Scientist: The target is a blue (type 1) copper domain-containing protein from Chloroflexota, possibly a single domain of it: MQEVSTDISRFTFEILDVPIGTTVTWTNRDGAPHTTTSGKPPNHTTGVWASGTLNLGDTFSITLDTAGEYSYFCEIHPGMTAKITVSGGG

The starting antibody Fv is: VH: QVQLVQSGSELKKPGASVKVSCKASGYTFTDHGINWVRQAPGQGLEWMGWIYAKYDEATYAQGFTGRFVFSLDTSVSTAYLQISSLKAEDTAVYYCARENVEESPSGTTSIGMDVWGQGTTVTVSS VL: DIQMTQSPSTLSASVGDRVTITCRASQSIRDKLAWYQQKPGKAPKLLIYKASTLQSGVPSRFSGSGSGTEFTLTISSLQPDDFATYYCQQLLADPHTFGQGTKLEIK

A model of the two together, with the target as the first chain:
Amino acid sequence: MQEVSTDISRFTFEILDVPIGTTVTWTNRDGAPHTTTSGKPPNHTTGVWASGTLNLGDTFSITLDTAGEYSYFCEIHPGMTAKITVSGGG
Amino acid sequence: QVQLVQSGSELKKPGASVKVSCKASGYTFTDHGINWVRQAPGQGLEWMGWIYAKYDEATYAQGFTGRFVFSLDTSVSTAYLQISSLKAEDTAVYYCARENVEESPSGTTSIGMDVWGQGTTVTVSS
Amino acid sequence: DIQMTQSPSTLSASVGDRVTITCRASQSIRDKLAWYQQKPGKAPKLLIYKASTLQSGVPSRFSGSGSGTEFTLTISSLQPDDFATYYCQQLLADPHTFGQGTKLEIK
Repeated sequence: MQEVSTDISRFTFEILDVPIGTTVTWTNRDGAPHTTTSGKPPNHTTGVWASGTLNLGDTFSITLDTAGEYSYFCEIHPGMTAKITVSGGG
Repeated sequence: QVQLVQSGSELKKPGASVKVSCKASGYTFTDHGINWVRQAPGQGLEWMGWIYAKYDEATYAQGFTGRFVFSLDTSVSTAYLQISSLKAEDTAVYYCARENVEESPSGTTSIGMDVWGQGTTVTVSS
Repeated sequence: DIQMTQSPSTLSASVGDRVTITCRASQSIRDKLAWYQQKPGKAPKLLIYKASTLQSGVPSRFSGSGSGTEFTLTISSLQPDDFATYYCQQLLADPHTFGQGTKLEIK
């Protein structure tokens, strides 16, 4: 069981590579509001996660139990995109 | 060479407005944020906030959420600071500074303000 | 807001001395710290970023260390050109607060 913290900062997400079962926690470090939403901009959401609006200092967590690549983006700033690669398992 | 050139010093009366310009050259203006930093006479540096040209979005420190407005004109690679309803305590040197970031596969890290304007002195006196 | 406290406020030293300036954050900022040098009447100049990485063009006598809440700027052999005020700045979260400054005076 692994926990990974990731910052939303300067209108940018981190690209993550984590094992199955990792809990990922986003913290918004920008004064501007953001979301972390699985899917691709502008509005193709996959439903694996959606934080809703995160103001400065707000957090959102999800545990990713299925291997795969998960694109994600900010619904407020759709040009903010990244991905999480979840590896391992069998 | 990367440069930020600010407009000249201003002498103002209380209640007036001022608009400081910060013209950028030598880099892609929309790839970087512009920070505004205040330094009152004999005092330290105070971060006022920043504006990120890529997303045209400004963030203000708490003491600067009212009379202070950051804006951009990307057609001339220029950032602006406008201060309205000037008060004597607004007397300071105002700097613009380019935000620089280091991008990696694991994310983006601010590496501080690597290029600064020369400063604009705003003096407010009755 | 994350508070940044520098010490000492003023430091007097002689050419050739090793000088250390400390910056403390009110909460962990990891390595998200920059150091600046400012001479009277001039804009600040970036010296160090990510706590310990030397900015291009900065003399190697400058170095930075620390992580979390405690950080130091060291000048290994003080030169006359190093007479200035030094500021730290946290870059973890908005607002990106500065320390109050340390004035380095040449004895």

Colleague: All structures and binding effects here are computed estimates, and only experiments could confirm them.

Scientist: Numbering sequentially along the heavy (H:) and light (L:) chains, what does H:Thr108Ser in CDR-H3 do?

Colleague: It makes no clear difference to the calculation, so the starting design stays. The threonine rests against target Thr12, while serine, a methyl group smaller, only grazes it. That bit of packing seems to matter little.

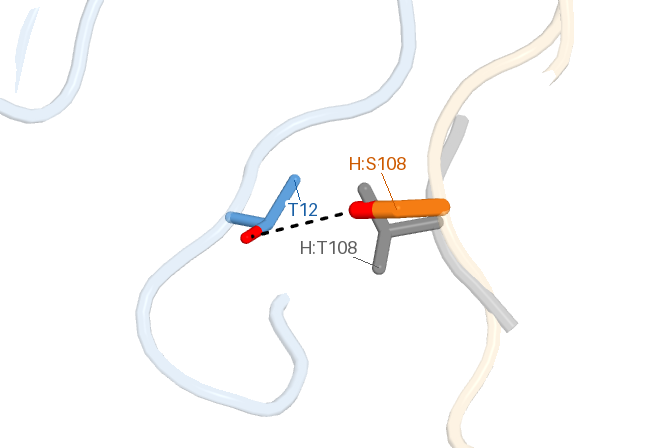
H:Thr108Ser beside target Thr12, with the old side chain in gray, the new one in orange and target residues in blue. The close-ups each come from a single predicted structure, whose polar contacts are dashed; only those that persist from model to model count as bonds in the text.

Scientist: And H:Ile111Val, in the same loop?

Colleague: Predicted affinity is essentially unchanged, and the change is not kept. Neither side chain makes lasting contact with the target, so there is probably little for the trimming to affect.

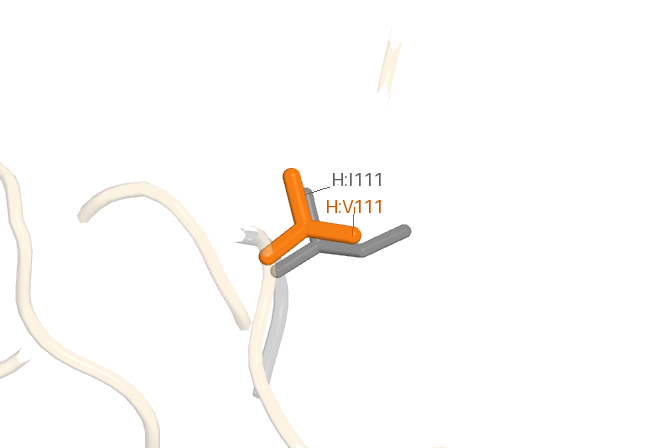
H:Ile111Val, with no target residue near enough to be drawn.

Scientist: What about L:Leu91Ile in CDR-L3?

Colleague: The calculation favors it, and it becomes the best design so far. Leucine brushes target Arg10, and isoleucine brushes target Ser9 instead. Such faint contacts don't explain the gain. Branching closer to the backbone might help settle the loop, but that is a guess.

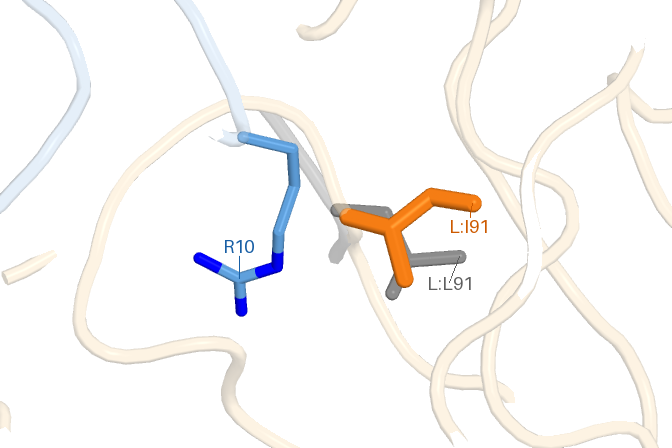
L:Leu91Ile near target Arg10.

Scientist: With that in place, how does H:Thr59Trp in CDR-H2 fare?

Colleague: The modelled interface deteriorates, so threonine stays. It lightly touches target Gly31 and Ala32, whereas tryptophan presses against Gly31. The large ring may be hard to accommodate beside that target loop. Closer contact is not automatically better contact.

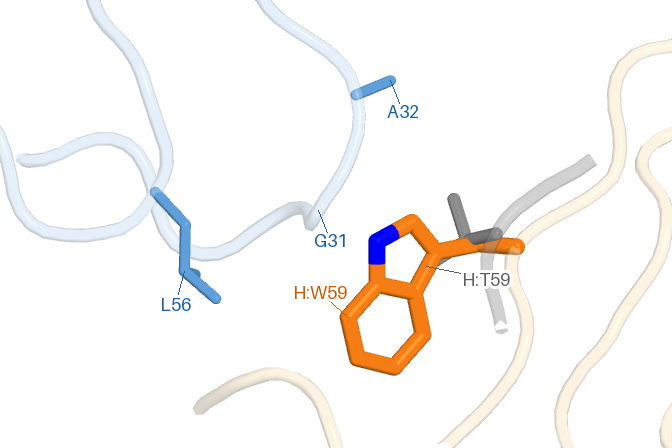
H:Thr59Trp with target Gly31, Ala32 and Leu56.

Scientist: Suppose we combine H:Glu99Arg + L:Leu92Phe, in CDR-H3 and CDR-L3.

Colleague: That variant is far less likely to bind, by the model, and is dropped. H:Glu99 forms a salt bridge with target Arg10, while L:Leu92 lies against target Arg29 and hydrogen-bonds through its backbone to Ser9. After the changes, no reliable binding arrangement emerges. Putting a positive charge opposite Arg10 is a plausible cause, but the bulkier phenylalanine could also contribute.

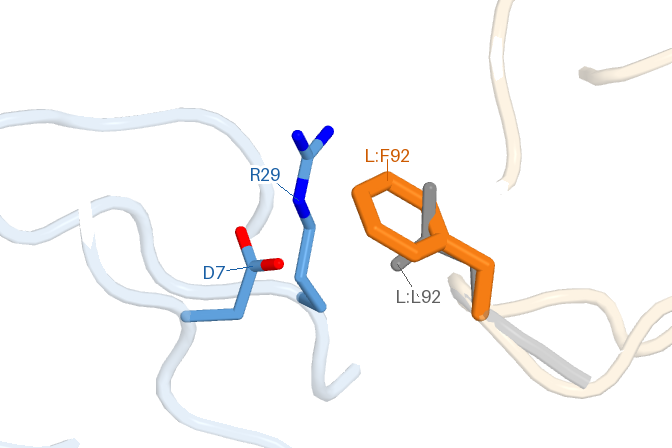
L:Leu92Phe with target Asp7 and Arg29, the variant overlaid on the earlier design's pose.

Scientist: What happens with H:Val101Tyr in CDR-H3?

Colleague: It is expected to enhance affinity, and joins L:Leu91Ile in the best design so far. Valine has no consistent contact with the target. Tyrosine reaches across to pack against target Arg10 and Thr12 and hydrogen-bond to the Arg10 backbone. A long aromatic side chain with a polar tip seems well suited to this gap. Elsewhere, H:Asn35 gains a hydrogen bond to Arg10, and L:Leu92 now meets target Asp7.

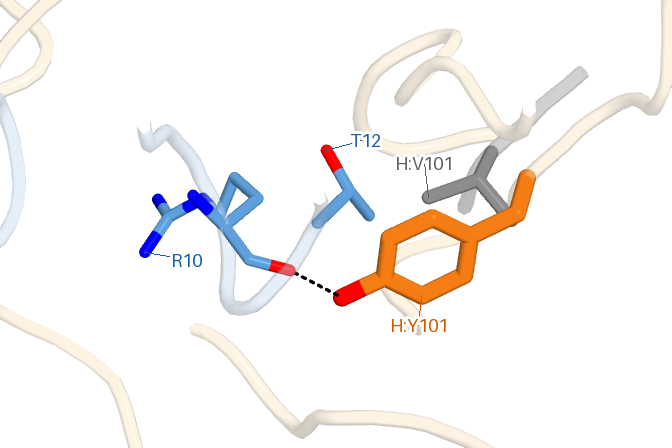
H:Val101Tyr with target Arg10 and Thr12.

Scientist: Back at H:Thr108, what does H:Thr108Val do?

Colleague: The prediction hardly moves, so threonine remains. Both residues pack against target Thr12 and hydrogen-bond to it through their backbone. Valine has a similar shape without the hydroxyl, which suggests that group is dispensable.

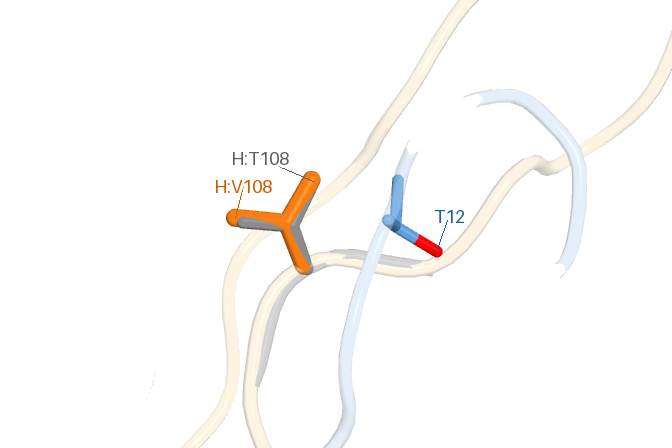
H:Thr108Val beside target Thr12.

Scientist: And H:Ser106Glu, nearby in CDR-H3?

Colleague: It is neither favored nor disfavored, and is not carried forward. Serine and glutamate make the same backbone-to-backbone hydrogen bond with target Ile15, and the new charge finds no partner. H:Glu57 picks up packing against target His77, with no evident net benefit.

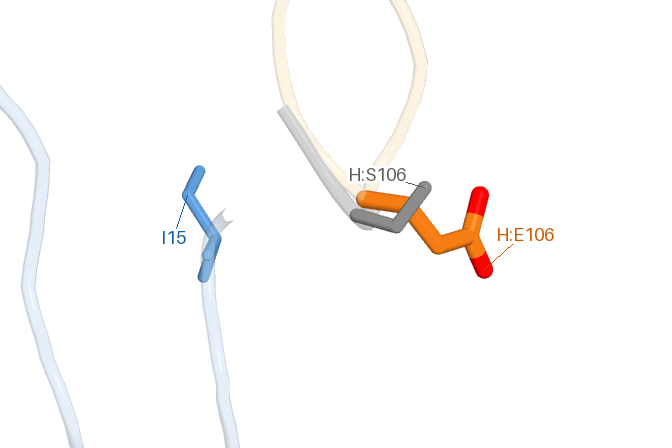
H:Ser106Glu beside target Ile15.

Scientist: How about L:Arg30Phe in CDR-L1?

Colleague: This is expected to reduce affinity, so arginine stays. It forms salt bridges with target Asp7 and Glu14, whereas phenylalanine merely skims Asp7 and Arg29. The bond from H:Asn35 to target Arg10 and the packing of L:Leu92 on Asp7 also disappear. An uncharged ring appears a poor substitute for a positive charge at this acidic patch.

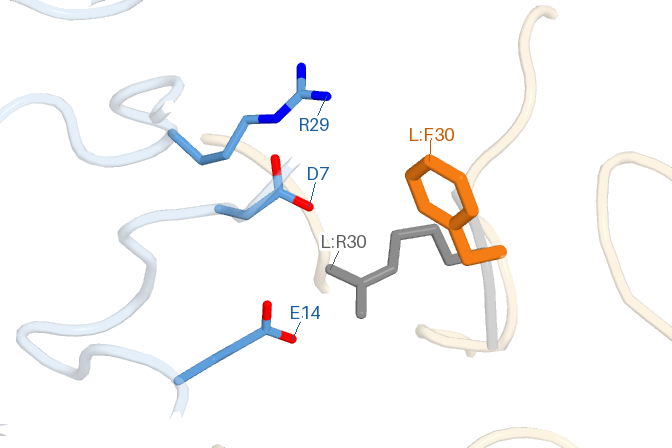
L:Arg30Phe with target Asp7, Glu14 and Arg29.

Scientist: What does the model make of L:Leu92Ile?

Colleague: The modelled interface is about as good as before, and leucine is retained. Isoleucine keeps the backbone hydrogen bond to target Ser9 but gives up the packing against Asp7 and Arg29. Meanwhile H:Glu57 gains contact with target Phe11, and H:Asn35 loses its bond to Arg10. These shifts may offset each other, or each may matter little.

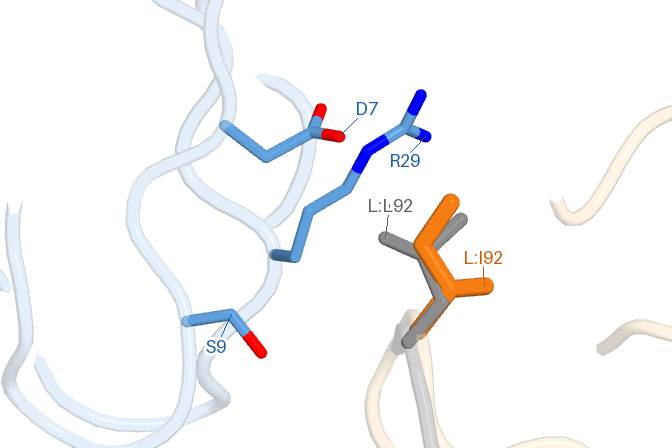
L:Leu92Ile with target Asp7, Ser9 and Arg29.

Scientist: Take H:Tyr55Gln + H:Ser110Ile, in CDR-H2 and CDR-H3.

Colleague: The calculation strongly disfavors the pair, and neither is kept. Glutamine still sits against target Phe11 and His77 but lacks tyrosine's hydrogen bond to the Gly79 backbone. Isoleucine packs against target Arg10, as serine does. H:Glu57 also loses its hydrogen bond to His77, and H:Tyr101 loses both its bond to the Arg10 backbone and its packing on Thr12. Removing the aromatic ring or adding bulk beside Arg10 could each be responsible, and this variant can't separate them.

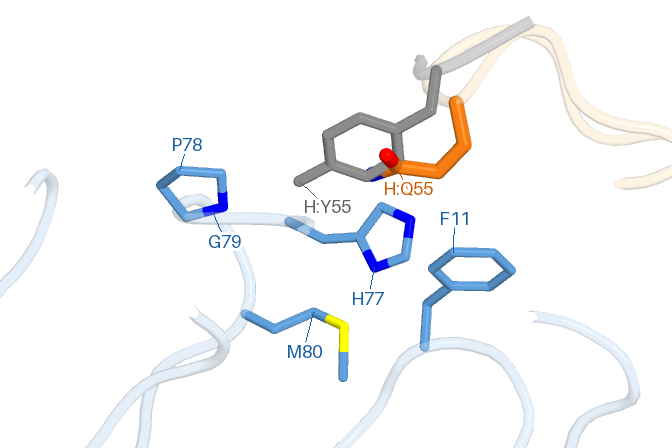
H:Tyr55Gln with target Phe11, His77, Pro78, Gly79 and Met80.

Scientist: What if we make L:Leu92Glu?

Colleague: Binding becomes much less likely, by the model, so leucine stays. Leucine lies against target Asp7 and Arg29, with its backbone bonded to Ser9, but with glutamate the model cannot place the antibody convincingly. Since isoleucine is tolerated without that packing, the likelier problem is the new negative charge near Asp7, even with Arg29 close by.

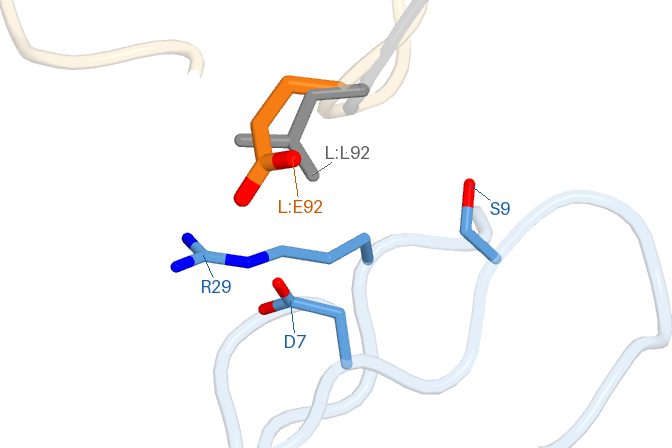
L:Leu92Glu with target Asp7, Ser9 and Arg29, the variant overlaid on the earlier design's pose.

Scientist: And H:Tyr101Ala?

Colleague: Predicted affinity falls sharply, and tyrosine is kept. Alanine makes none of its contacts with target Arg10 and Thr12. The loss spreads along CDR-H3: H:Ser106 and H:Thr108 lose their backbone bonds to target Ile15 and Thr12, and H:Ser110 comes away from Arg10. New contacts from H:Tyr55 to the target Met80 backbone and from H:Glu57 to Phe11 don't compensate. Tyrosine may therefore help hold the whole loop against the target.

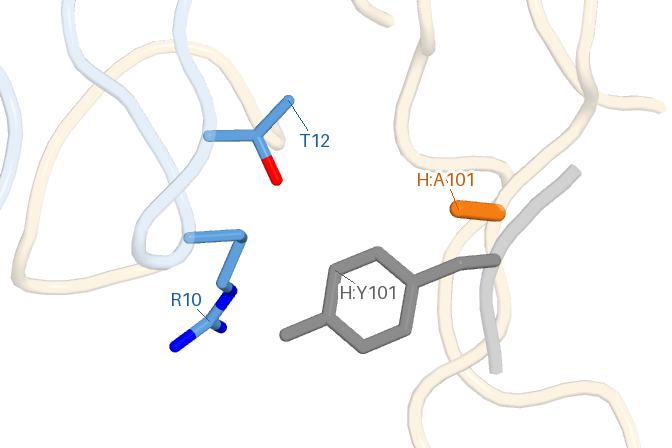
H:Tyr101Ala with target Arg10 and Thr12.

Scientist: How does H:Thr108Ser + L:His96Leu, in CDR-H3 and CDR-L3, compare?

Colleague: The modelled interface improves, and both changes enter the best design so far. Serine preserves threonine's backbone bond and packing with target Thr12. Leucine keeps histidine's packing against target Arg10 but cannot make its hydrogen bond. H:Glu57 gains packing on target His77, while H:Glu99 loses packing on Arg10 but retains the salt bridge.

The serine change alone is neutral in the starting design, which points toward leucine, perhaps as a better nonpolar neighbor for the arginine's long side chain. But leucine is not tested alone and the background differs, so the credit belongs to the pair.

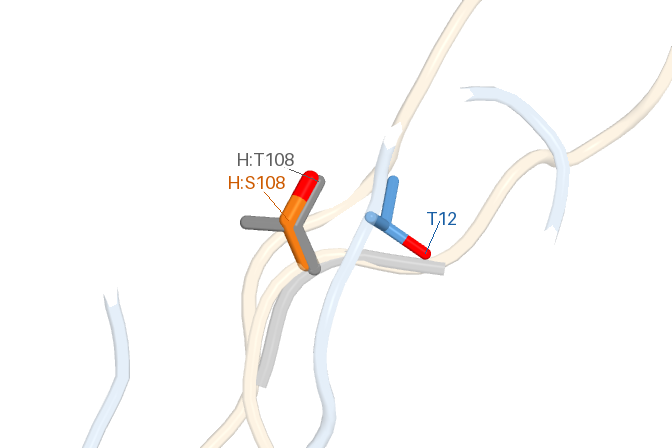
H:Thr108Ser beside target Thr12.

Scientist: From there, what about H:Gly107Ala + L:Asp94Tyr, in the same two loops?

Colleague: That is expected to reduce affinity greatly, and both are discarded. L:Asp94 forms a salt bridge with target Arg10, hydrogen-bonds to the backbones of Arg29 and Gly31, and packs against Asp30 and Gly31, despite sharing Asp30's charge. Tyrosine replaces all this with packing on Arg10 and a hydrogen bond to Asp30. Alanine packs against target Glu14 and Ile15, where glycine only grazes Phe13 and Ile15.

The antibody also shifts on the target. It gains contacts with Phe11, Ile15 and Lys83, but H:Asn35 loses Arg10 and H:Glu57 loses His77. Losing the aspartate's network is a plausible cause, though replacing a flexible glycine may matter too.

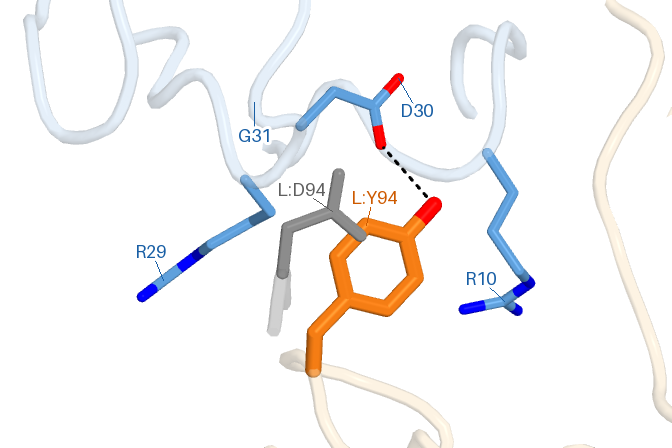
L:Asp94Tyr with target Arg10, Arg29, Asp30 and Gly31.

Scientist: What does H:Ser108Gln do?

Colleague: Expected affinity stays about level, so serine remains. Glutamine still rests against target Thr12, though the backbone hydrogen bond is gone. Even that bond appears optional.

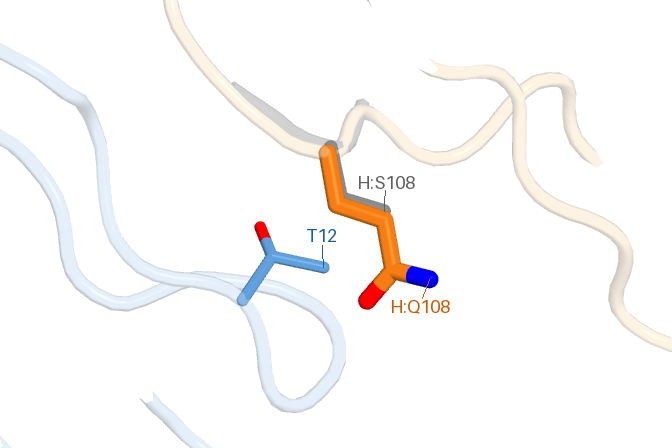
H:Ser108Gln beside target Thr12.

Scientist: And H:Tyr55Phe + H:Ser108Pro?

Colleague: The calculation sees little difference, and neither is adopted. Phenylalanine keeps the packing against target Phe11 and His77 but has no hydroxyl to bond to the Gly79 backbone. Proline keeps the packing on target Thr12 without the backbone bond. Unless the changes offset each other, neither bond is essential. Losing the Gly79 bond is thus unlikely to explain the earlier H:Tyr55Gln + H:Ser110Ile result by itself.

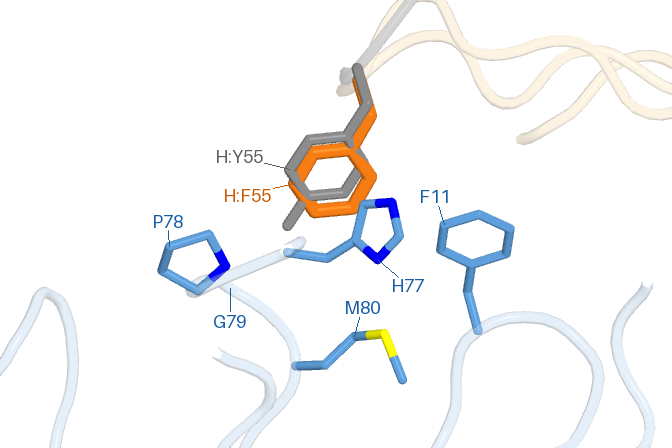
H:Tyr55Phe with target Phe11, His77, Pro78, Gly79 and Met80.

Scientist: How does L:Asp94Asn fare?

Colleague: It is heavily disfavored by the calculation, so aspartate stays. In place of the salt bridge to target Arg10 and the bonds to the Arg29 and Gly31 backbones, the model finds no dependable docking arrangement. Asparagine is nearly the same size but neutral, which suggests that the negative charge is crucial and outweighs any repulsion from target Asp30. That also fits the tyrosine variant.

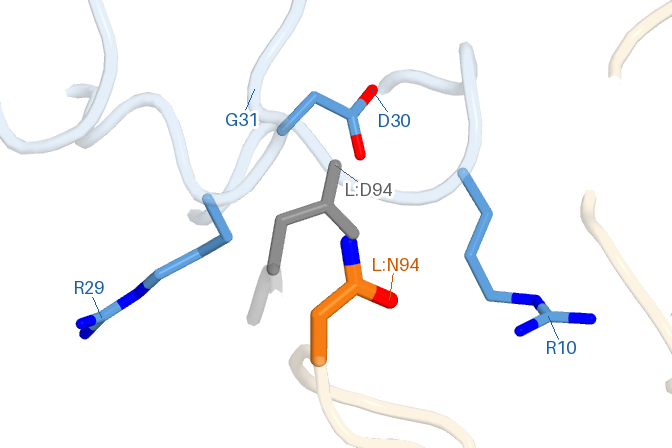
L:Asp94Asn with target Arg10, Arg29, Asp30 and Gly31.

Scientist: Which design is best overall?

Colleague: The one carrying H:Val101Tyr + H:Thr108Ser + L:Leu91Ile + L:His96Leu. The calculation favors it strongly over the start, and its interface is predicted with confidence. Its sequence is: VH: QVQLVQSGSELKKPGASVKVSCKASGYTFTDHGINWVRQAPGQGLEWMGWIYAKYDEATYAQGFTGRFVFSLDTSVSTAYLQISSLKAEDTAVYYCARENYEESPSGSTSIGMDVWGQGTTVTVSS VL: DIQMTQSPSTLSASVGDRVTITCRASQSIRDKLAWYQQKPGKAPKLLIYKASTLQSGVPSRFSGSGSGTEFTLTISSLQPDDFATYYCQQILADPLTFGQGTKLEIK

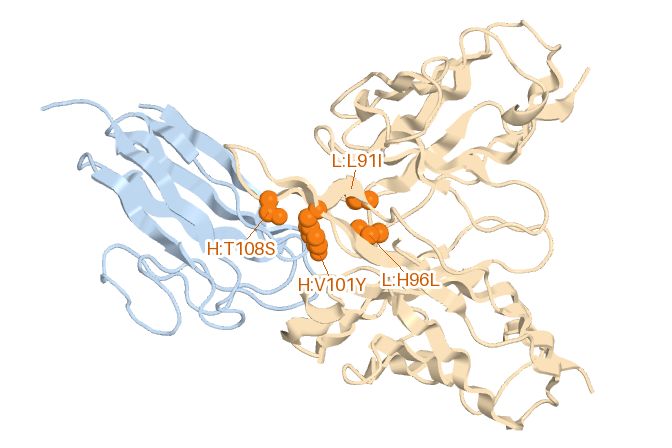
The whole final complex, with the target in pale blue, the binder in pale orange and side chains that differ from the start as orange spheres.

Scientist: So what does this target want from a binder?

Colleague: The predictions favor a binder built around target Arg10. L:Asp94 and H:Glu99 supply negative charges, with the clearest evidence for the aspartate. H:Trp50, H:Ser110 and L:Leu96 pack around that arginine, and H:Tyr101 bonds to its backbone while resting on Thr12, doing better than the smaller valine or alanine.

They also favor a positive L:Arg30 facing target Asp7 and Glu14, leucine or isoleucine at L:92, and isoleucine over leucine at L:91. Aromatic H:Trp50, H:Tyr52 and H:Tyr55 cover target Phe11, though the need for rings there is not tested in isolation. H:108 accepts varied side chains, and H:106 and H:111 tolerate the changes tried.

By the model, the things to avoid are removing the charge at L:94 or L:30, putting a negative charge at L:92, shrinking H:Tyr101, placing a bulky ring at H:59 and, less certainly, reversing the charge of H:Glu99.